# Shaping a minibinder against a SnoaL-like protein

The target, a SnoaL-like domain-containing protein from Actinomycetes: MHPDHEKLAAGFVTAITTGDTEALRRLYAPDARIWHNGDATEQTVEENLRTLRWLARNLHDFRYEEIRRDPAAHGYVQRHVLRGRLPDGTAIQVPACLFVTVDGGRITRIEEYADSRATDALRAHAAARRAAREAKG

The starting binder, 70 residues long: MLKRLTKKELYEEVKKVLIEMLDIDENDEYWMKKFRKFFNKNFPEPDDAIYEVFESEYLSIVILFLIQLH

In silico complex, binder last:
């Protein structure tokens, strides 16, 4: 993989997991767009940074594991598993694949495909409590 | 603390946490549209359905929402 892209990708992961929004802002082009599967719209940089900052503050042991990176025509592809713990102690894992476009040493676009299994855990949790109180009272 | 809430009440409580965490206006169309879609997908019951949830789970719901947008 291109060494400059390897450095960019590693710096991006570090800035995300440490909540360093100033570093992240410098890694993004100002007009960069971030898209997630299942979402009809794209995030601006500031919308994305707001999300990432709060995740870093509130997700315990927030980290990316099983990182694999491959070259692409105008950037790189990263596969990983996002891991962490919810405030109630529930462990989460989110496998994802990111298609990252790079120009001028900055990220101009991210397209992320992520497994929604973390939300399945939320549904199972809520459903178990709802089942326990089945009857109208 | 365990709370007994309608779906509508649960939505409003979790929305308060979301607004505070993101420091956003409750009328912010970007965040509110996405959050309502997320919430209704994960809590598909009618507005008067009753849930029992811990208050600590409001933050967990917000975090799961943000993970889908990260």
């Amino acid at each position: 993989m291109h060494p400059d892209h390897e450095k960019l990708a590693a710096g991006f992961v570090t800035a995300i997991t440490t909540g360093d929004t100033e570093a992240l802002r410098r890694l993004y082009a100002p007009d960069a767009r971030i898209w997630h599967n299942g979402d009809a719209t794209e995030q601006t940089v500031e919308e994305n940074l707001r999300t990432l900052r709060w995740l870093a503050r509130n997700l315990h042991d927030f980290r990316y594991e099983e990182i694999r990176r491959d070259p692409a025509a105008h950037g790189y592809v990263q596969r990983h598993v996002l891991r962490g713990r919810l405030p109630d102690g529930t462990a989460i894992q989110v496998p994802a694949c990111l298609f990252v476009t790079v120009d001028g040493g900055r990220i101009t676009r991210i397209e992320e495909y992520a497994d929604s299994r973390a939300t399945d855990a939320l549904r199972a949790h809520a459903a178990a409590r709802r089942a326990a109180r089945e009857a109208k009272g | 603390m365990l709370k007994r809430l309608t779906k509508k009440e649960l939505y409003e409580e979790v929305k308060k946490v979301l607004i505070e965490m993101l420091d956003i206006d409750e009328n912010d169309e970007y965040w509110m549209k996405k959050f309502r879609k997320f919430f209704n997908k994960n809590f598909p019951e009618p507005d008067d359905a009753i849930y029992e949830v811990f208050e600590s789970e409001y933050l967990s719901i917000v975090i799961l929402f943000l993970i889908q947008l990260h």

The site includes a target helix bearing E47, R50 and W54, a polar loop around D39 and T41, a loop running through L86, P87 and D88, and a helix presenting L122 and several arginines.

All structures here are computed, as is every verdict on binding; nothing is measured. Each variant mutates the incumbent, the best binder so far, and is compared with it.

## Around the target's W54

Q: How does the I63→A variant fare against the starting binder?

A: It fares better in the prediction and becomes the incumbent. Isoleucine rests against target N58, L86 and P87, whereas alanine meets W54, and binder S60 gains hydrogen bonds to target D88. The smaller side chain may let its helix settle closer.

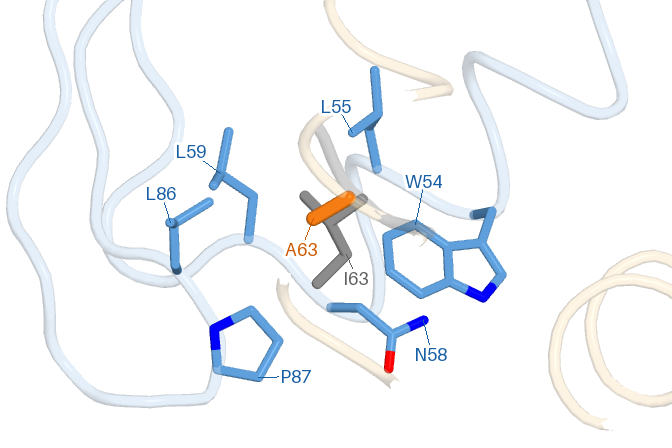
I63→A near target W54, N58, L86 and P87, with the old side chain gray, the new one orange and target residues blue. The close-ups each come from a single predicted structure, whose polar contacts are dashed; the text counts only contacts that most of the models share.

Q: Does L22→W strengthen, weaken or preserve binding?

A: It weakens it, by this estimate. Leucine touches target W54, and its backbone hydrogen-bonds to R50. Tryptophan lies against R50 and T51 instead, while binder I24 and W31 lose R50, suggesting that the large ring displaces its neighbours.

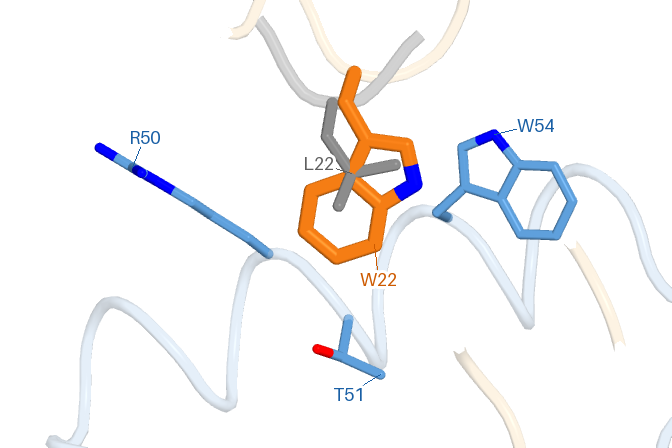
L22→W beside target R50, T51 and W54.

## The polar loop and its surroundings

Q: What is the net effect of Y30→L?

A: A large predicted loss in binding. Tyrosine hydrogen-bonds to target Q43 and leans on Q43 and E47; with leucine, the binder cannot be placed reliably. A purely nonpolar side chain probably suits this polar patch poorly.

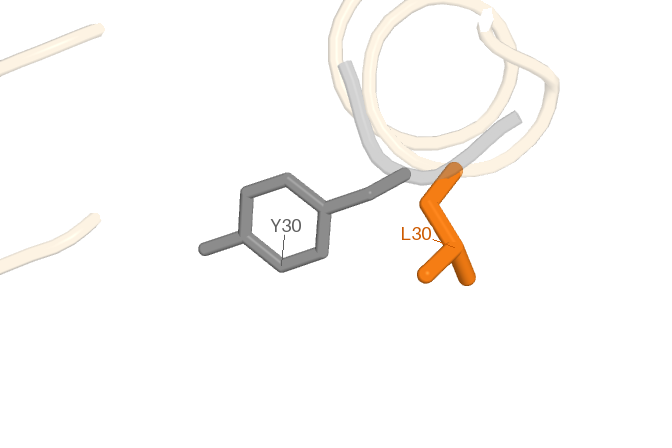
Y30→L, with the old binder overlaid on the new pose.

Q: True or false: F54→K/L69→F would outperform the incumbent.

A: False, it is predicted to underperform. Lysine gives up binder F54's contact with target R129. Position 69 keeps its backbone hydrogen bond to target H36 and adds packing against H36 and D39, but loses its bond to Q43. Either mutation could be responsible.

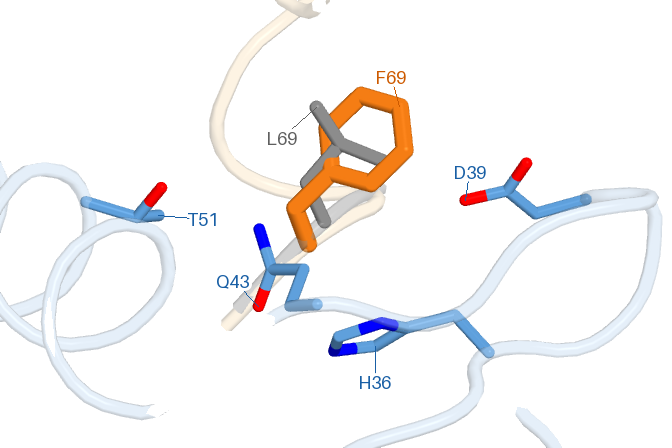
L69→F among target H36, D39, Q43 and T51.

Q: Does K34→Y/L69→N show enhanced affinity?

A: No, predicted affinity is greatly diminished. In the incumbent, K34 forms a salt bridge with target D39 and a hydrogen bond with T41, while binder L69's backbone bonds to target H36 and Q43. The variant has no dependable pose, so its contacts cannot explain the loss.

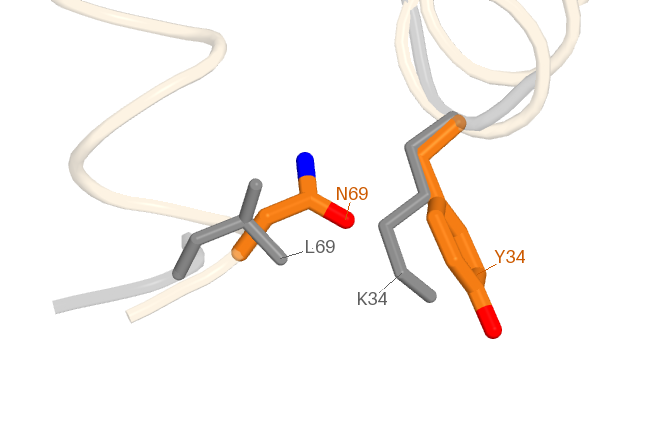
K34→Y/L69→N, with the old binder overlaid on the new pose.

Q: How does K34→N fare against the incumbent?

A: It fares better, as modelled, and is carried forward. Asparagine surrenders lysine's salt bridge to target D39 and only grazes A40 and T41, while binder H70 gains packing against target Y64. These contacts do not readily explain the improvement.

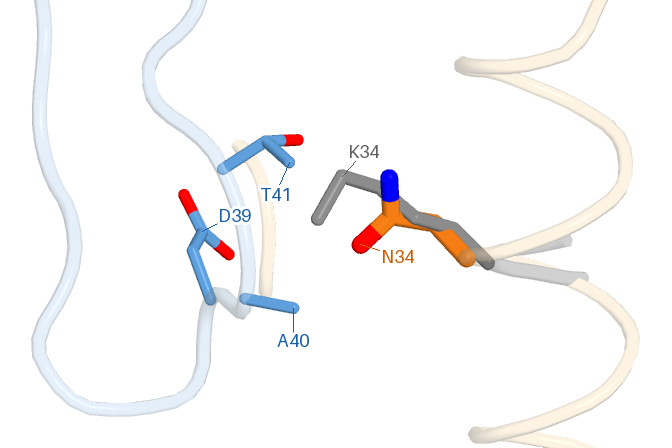
K34→N beside target D39, A40 and T41.

## The two helices and the loop between

Q: What is your best estimate of how I50→K/Y51→F affects binding?

A: It roughly preserves predicted binding, and the incumbent stays. Position 50 skims target R130 either way. Phenylalanine keeps tyrosine's packing against target R130, though not A126, so the hydroxyl appears dispensable.

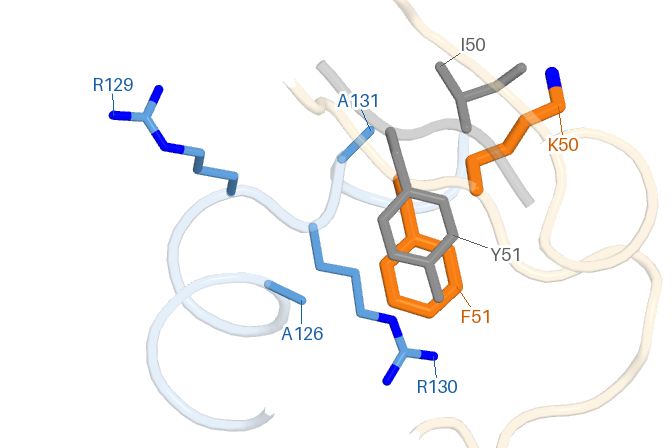
I50→K/Y51→F near target A126, R129 and R130.

Q: What net effect does N42→Y/L66→F have?

A: A large loss in computed binding, with no trustworthy placement. In the incumbent, N42 touches target L122 and R123, and binder L66 nestles among target T51, W54 and L55. Either new ring might crowd its site.

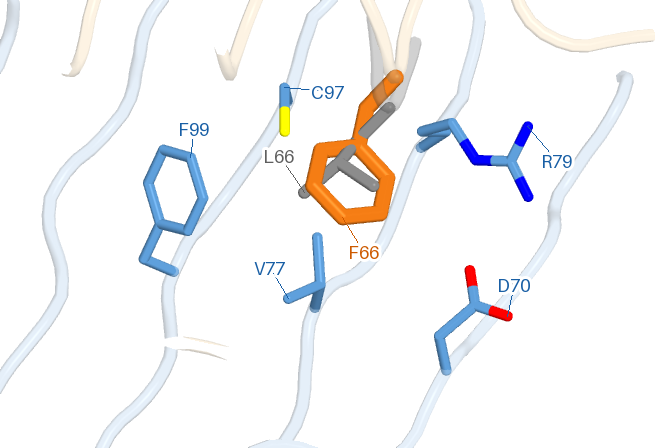
L66→F, with the old binder overlaid on the new pose, near target D70, V77, R79, C97 and F99.

Q: True or false: Y30→Q would outperform the incumbent.

A: False, it is expected to underperform badly. Glutamine hydrogen-bonds to target T41, abandoning tyrosine's contacts with Q43 and E47, and binder I24 and W31 lose target R50. Polarity alone seems insufficient; reaching E47 may matter.

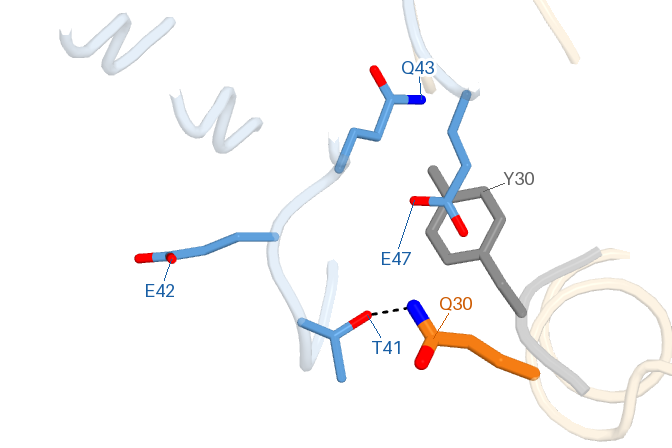
Y30→Q beside target T41, E42, Q43 and E47.

Q: Does L64→E enhance affinity?

A: No, modelled affinity is diminished. Leucine sits among target L86, A118, T119 and L122, of which glutamate retains only the leucines. Putting a charge in this largely nonpolar hollow probably costs favourable interactions with water.

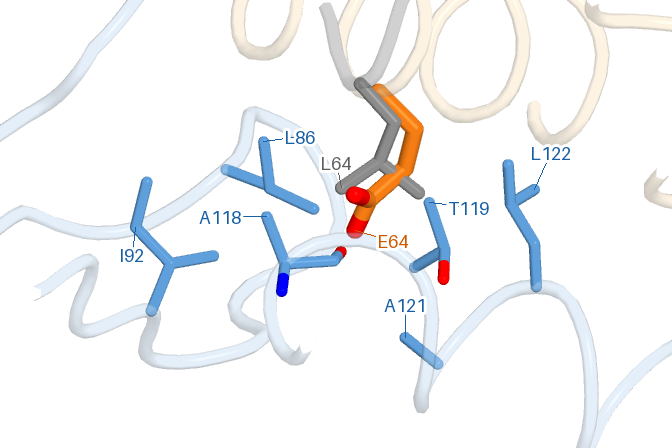
L64→E among target L86, A118, T119 and L122.

Q: How does E57→Y/L64→Q fare?

A: Far worse, by prediction. The mutations remove the acid that hydrogen-bonds to target H125 and pairs with R129, along with the leucine in that hollow. No convincing pose emerges, and the two effects cannot be separated.

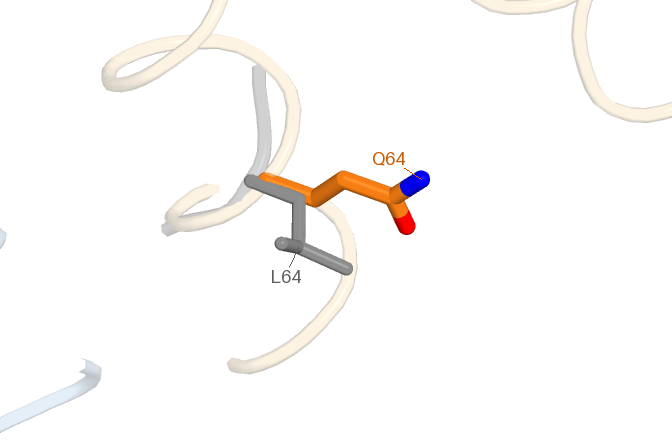
L64→Q, with the old binder overlaid on the new pose.

Q: Would N34→Y strengthen, weaken or preserve binding?

A: It weakens it sharply, by this estimate. Asparagine lightly touches target A40 and T41, whereas tyrosine presses against D39 and T41 and hydrogen-bonds to T41. Binder H70 loses its packing against target Y64, but the local contacts do not explain the drop: more contact need not mean a better design.

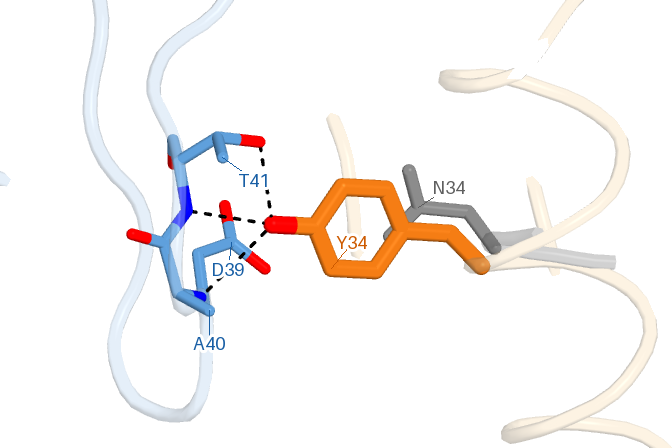
N34→Y beside target D39, A40 and T41.

Q: What is the net effect of W31→H/N42→Q?

A: A large predicted loss in binding. Histidine keeps tryptophan's contact with target E47 but trades R50 for a hydrogen bond to T51. Glutamine loses asparagine's hold on target L122 and R123. Either change, or both, could matter.

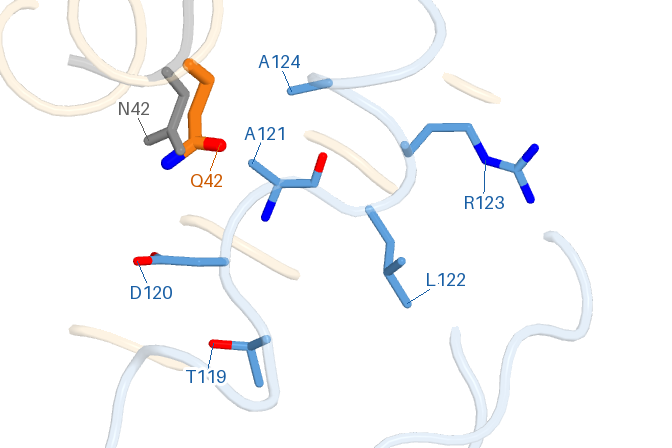
N42→Q near target T119, L122 and R123.

Q: True or false: F43→K would outperform the incumbent.

A: False, it falls far short in the prediction. Phenylalanine lies against target L122, and with lysine the binder's position becomes uncertain. Replacing a nonpolar contact with a positive charge is plausibly costly beside an arginine-rich helix.

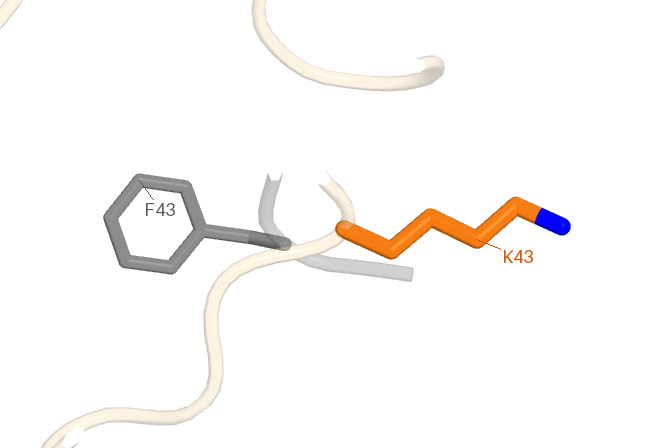
F43→K, with the old binder overlaid on the new pose.

## The polar edges

Q: Does Y30→R/I50→K show enhanced affinity?

A: Yes, predicted affinity is enhanced, and both mutations are kept. Arginine exchanges tyrosine's hydrogen bond to target Q43 for one to the E42 backbone and a salt bridge with E47. Lysine, much like isoleucine, only brushes target R130, and now R133. The contacts point toward arginine, though no variant isolates it.

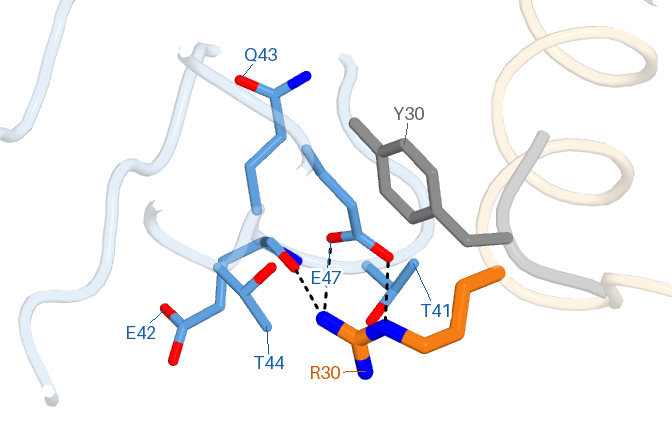
Y30→R beside target E42, Q43 and E47.

Q: How does Q68→L fare against the incumbent?

A: It fares far worse, as computed, and yields no reliable pose. Glutamine makes only glancing contact with target H36 and G38, which leaves so large a loss unexplained.

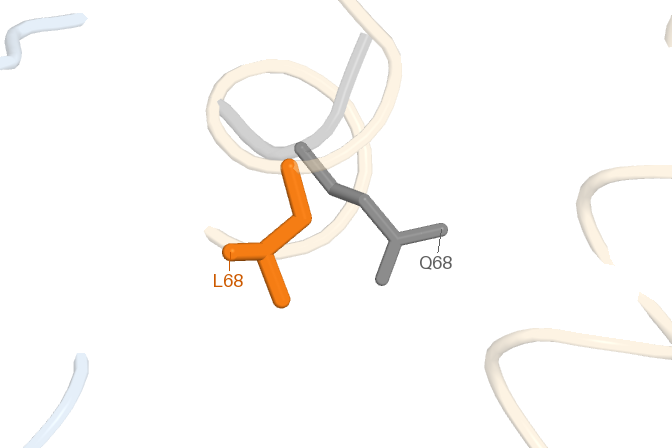
Q68→L, with the old binder overlaid on the new pose.

Q: Does S60→N strengthen, weaken or preserve binding?

A: It strengthens it, by this estimate, and joins the incumbent. Like serine, asparagine hydrogen-bonds to both the backbone and side chain of target D88, though it no longer touches L86. Its longer reach may improve the geometry, but the contacts offer no clear reason.

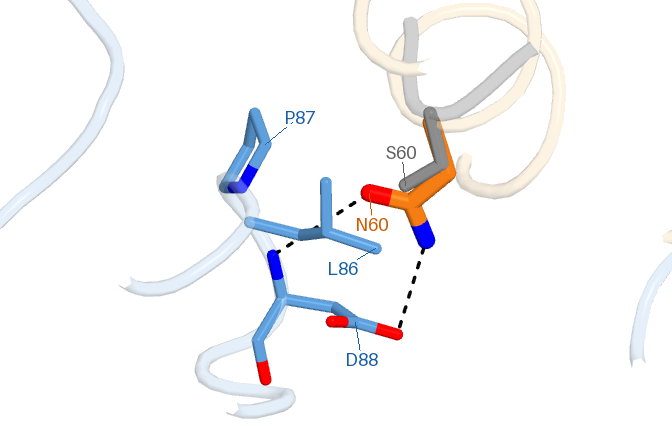
S60→N beside target L86, P87 and D88.

Q: What net effect does N34→H have?

A: A large loss in predicted binding. In this incumbent, asparagine hydrogen-bonds to the backbone of target A40 and T41; with histidine, no credible placement is found. Taken with tyrosine's result, this suggests that rings fit poorly here.

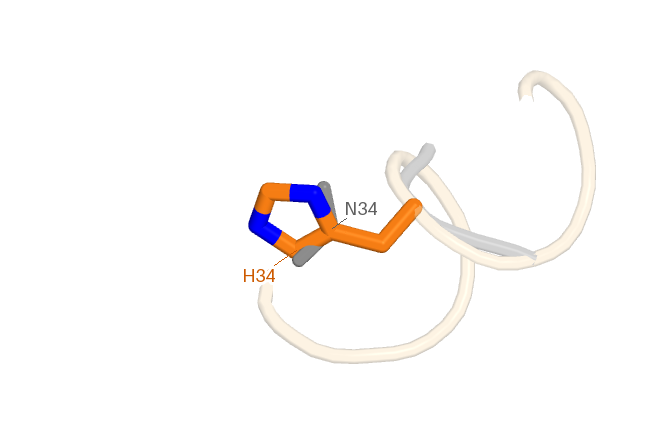
N34→H, with the old binder overlaid on the new pose.

## The whole interface

The best design carries Y30→R/K34→N/I50→K/S60→N/I63→A. It is predicted to bind far better than the start, and its interface is modelled with confidence.

Its sequence: MLKRLTKKELYEEVKKVLIEMLDIDENDERWMKNFRKFFNKNFPEPDDAKYEVFESEYLNIVALFLIQLH

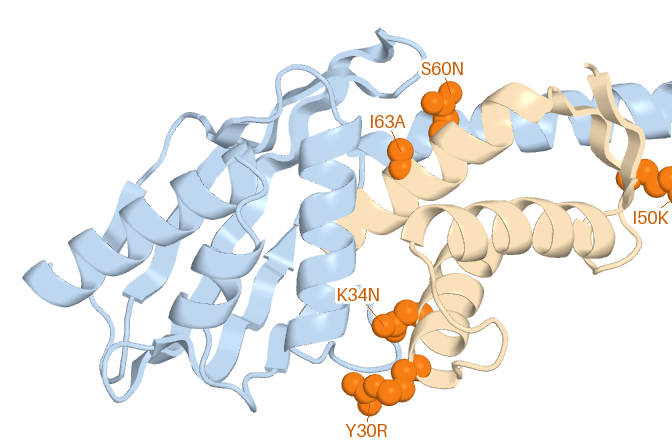
The final complex, with the target pale blue, the binder pale orange and side chains that differ from the start as orange spheres.

At the centre, the predictions favour nonpolar side chains of modest size: alanine at binder position 63 against target W54 and P87, and leucine at 64 between target L86 and L122. Binder L22, F43 and L66 add further packing.

At the edges, they favour well-matched polar groups: asparagine at binder position 34 for the backbone of target A40 and T41, asparagine at 60 for target D88, and probably arginine at 30 for target E47. Binder Q68 is worth keeping, as are W31, N42 and E57, although those three are tested only in double mutations.

They disfavour rings at binder position 34, tryptophan at 22, leucine or glutamine at 30, leucine at 68, and the charges introduced by lysine at 43 or glutamate at 64.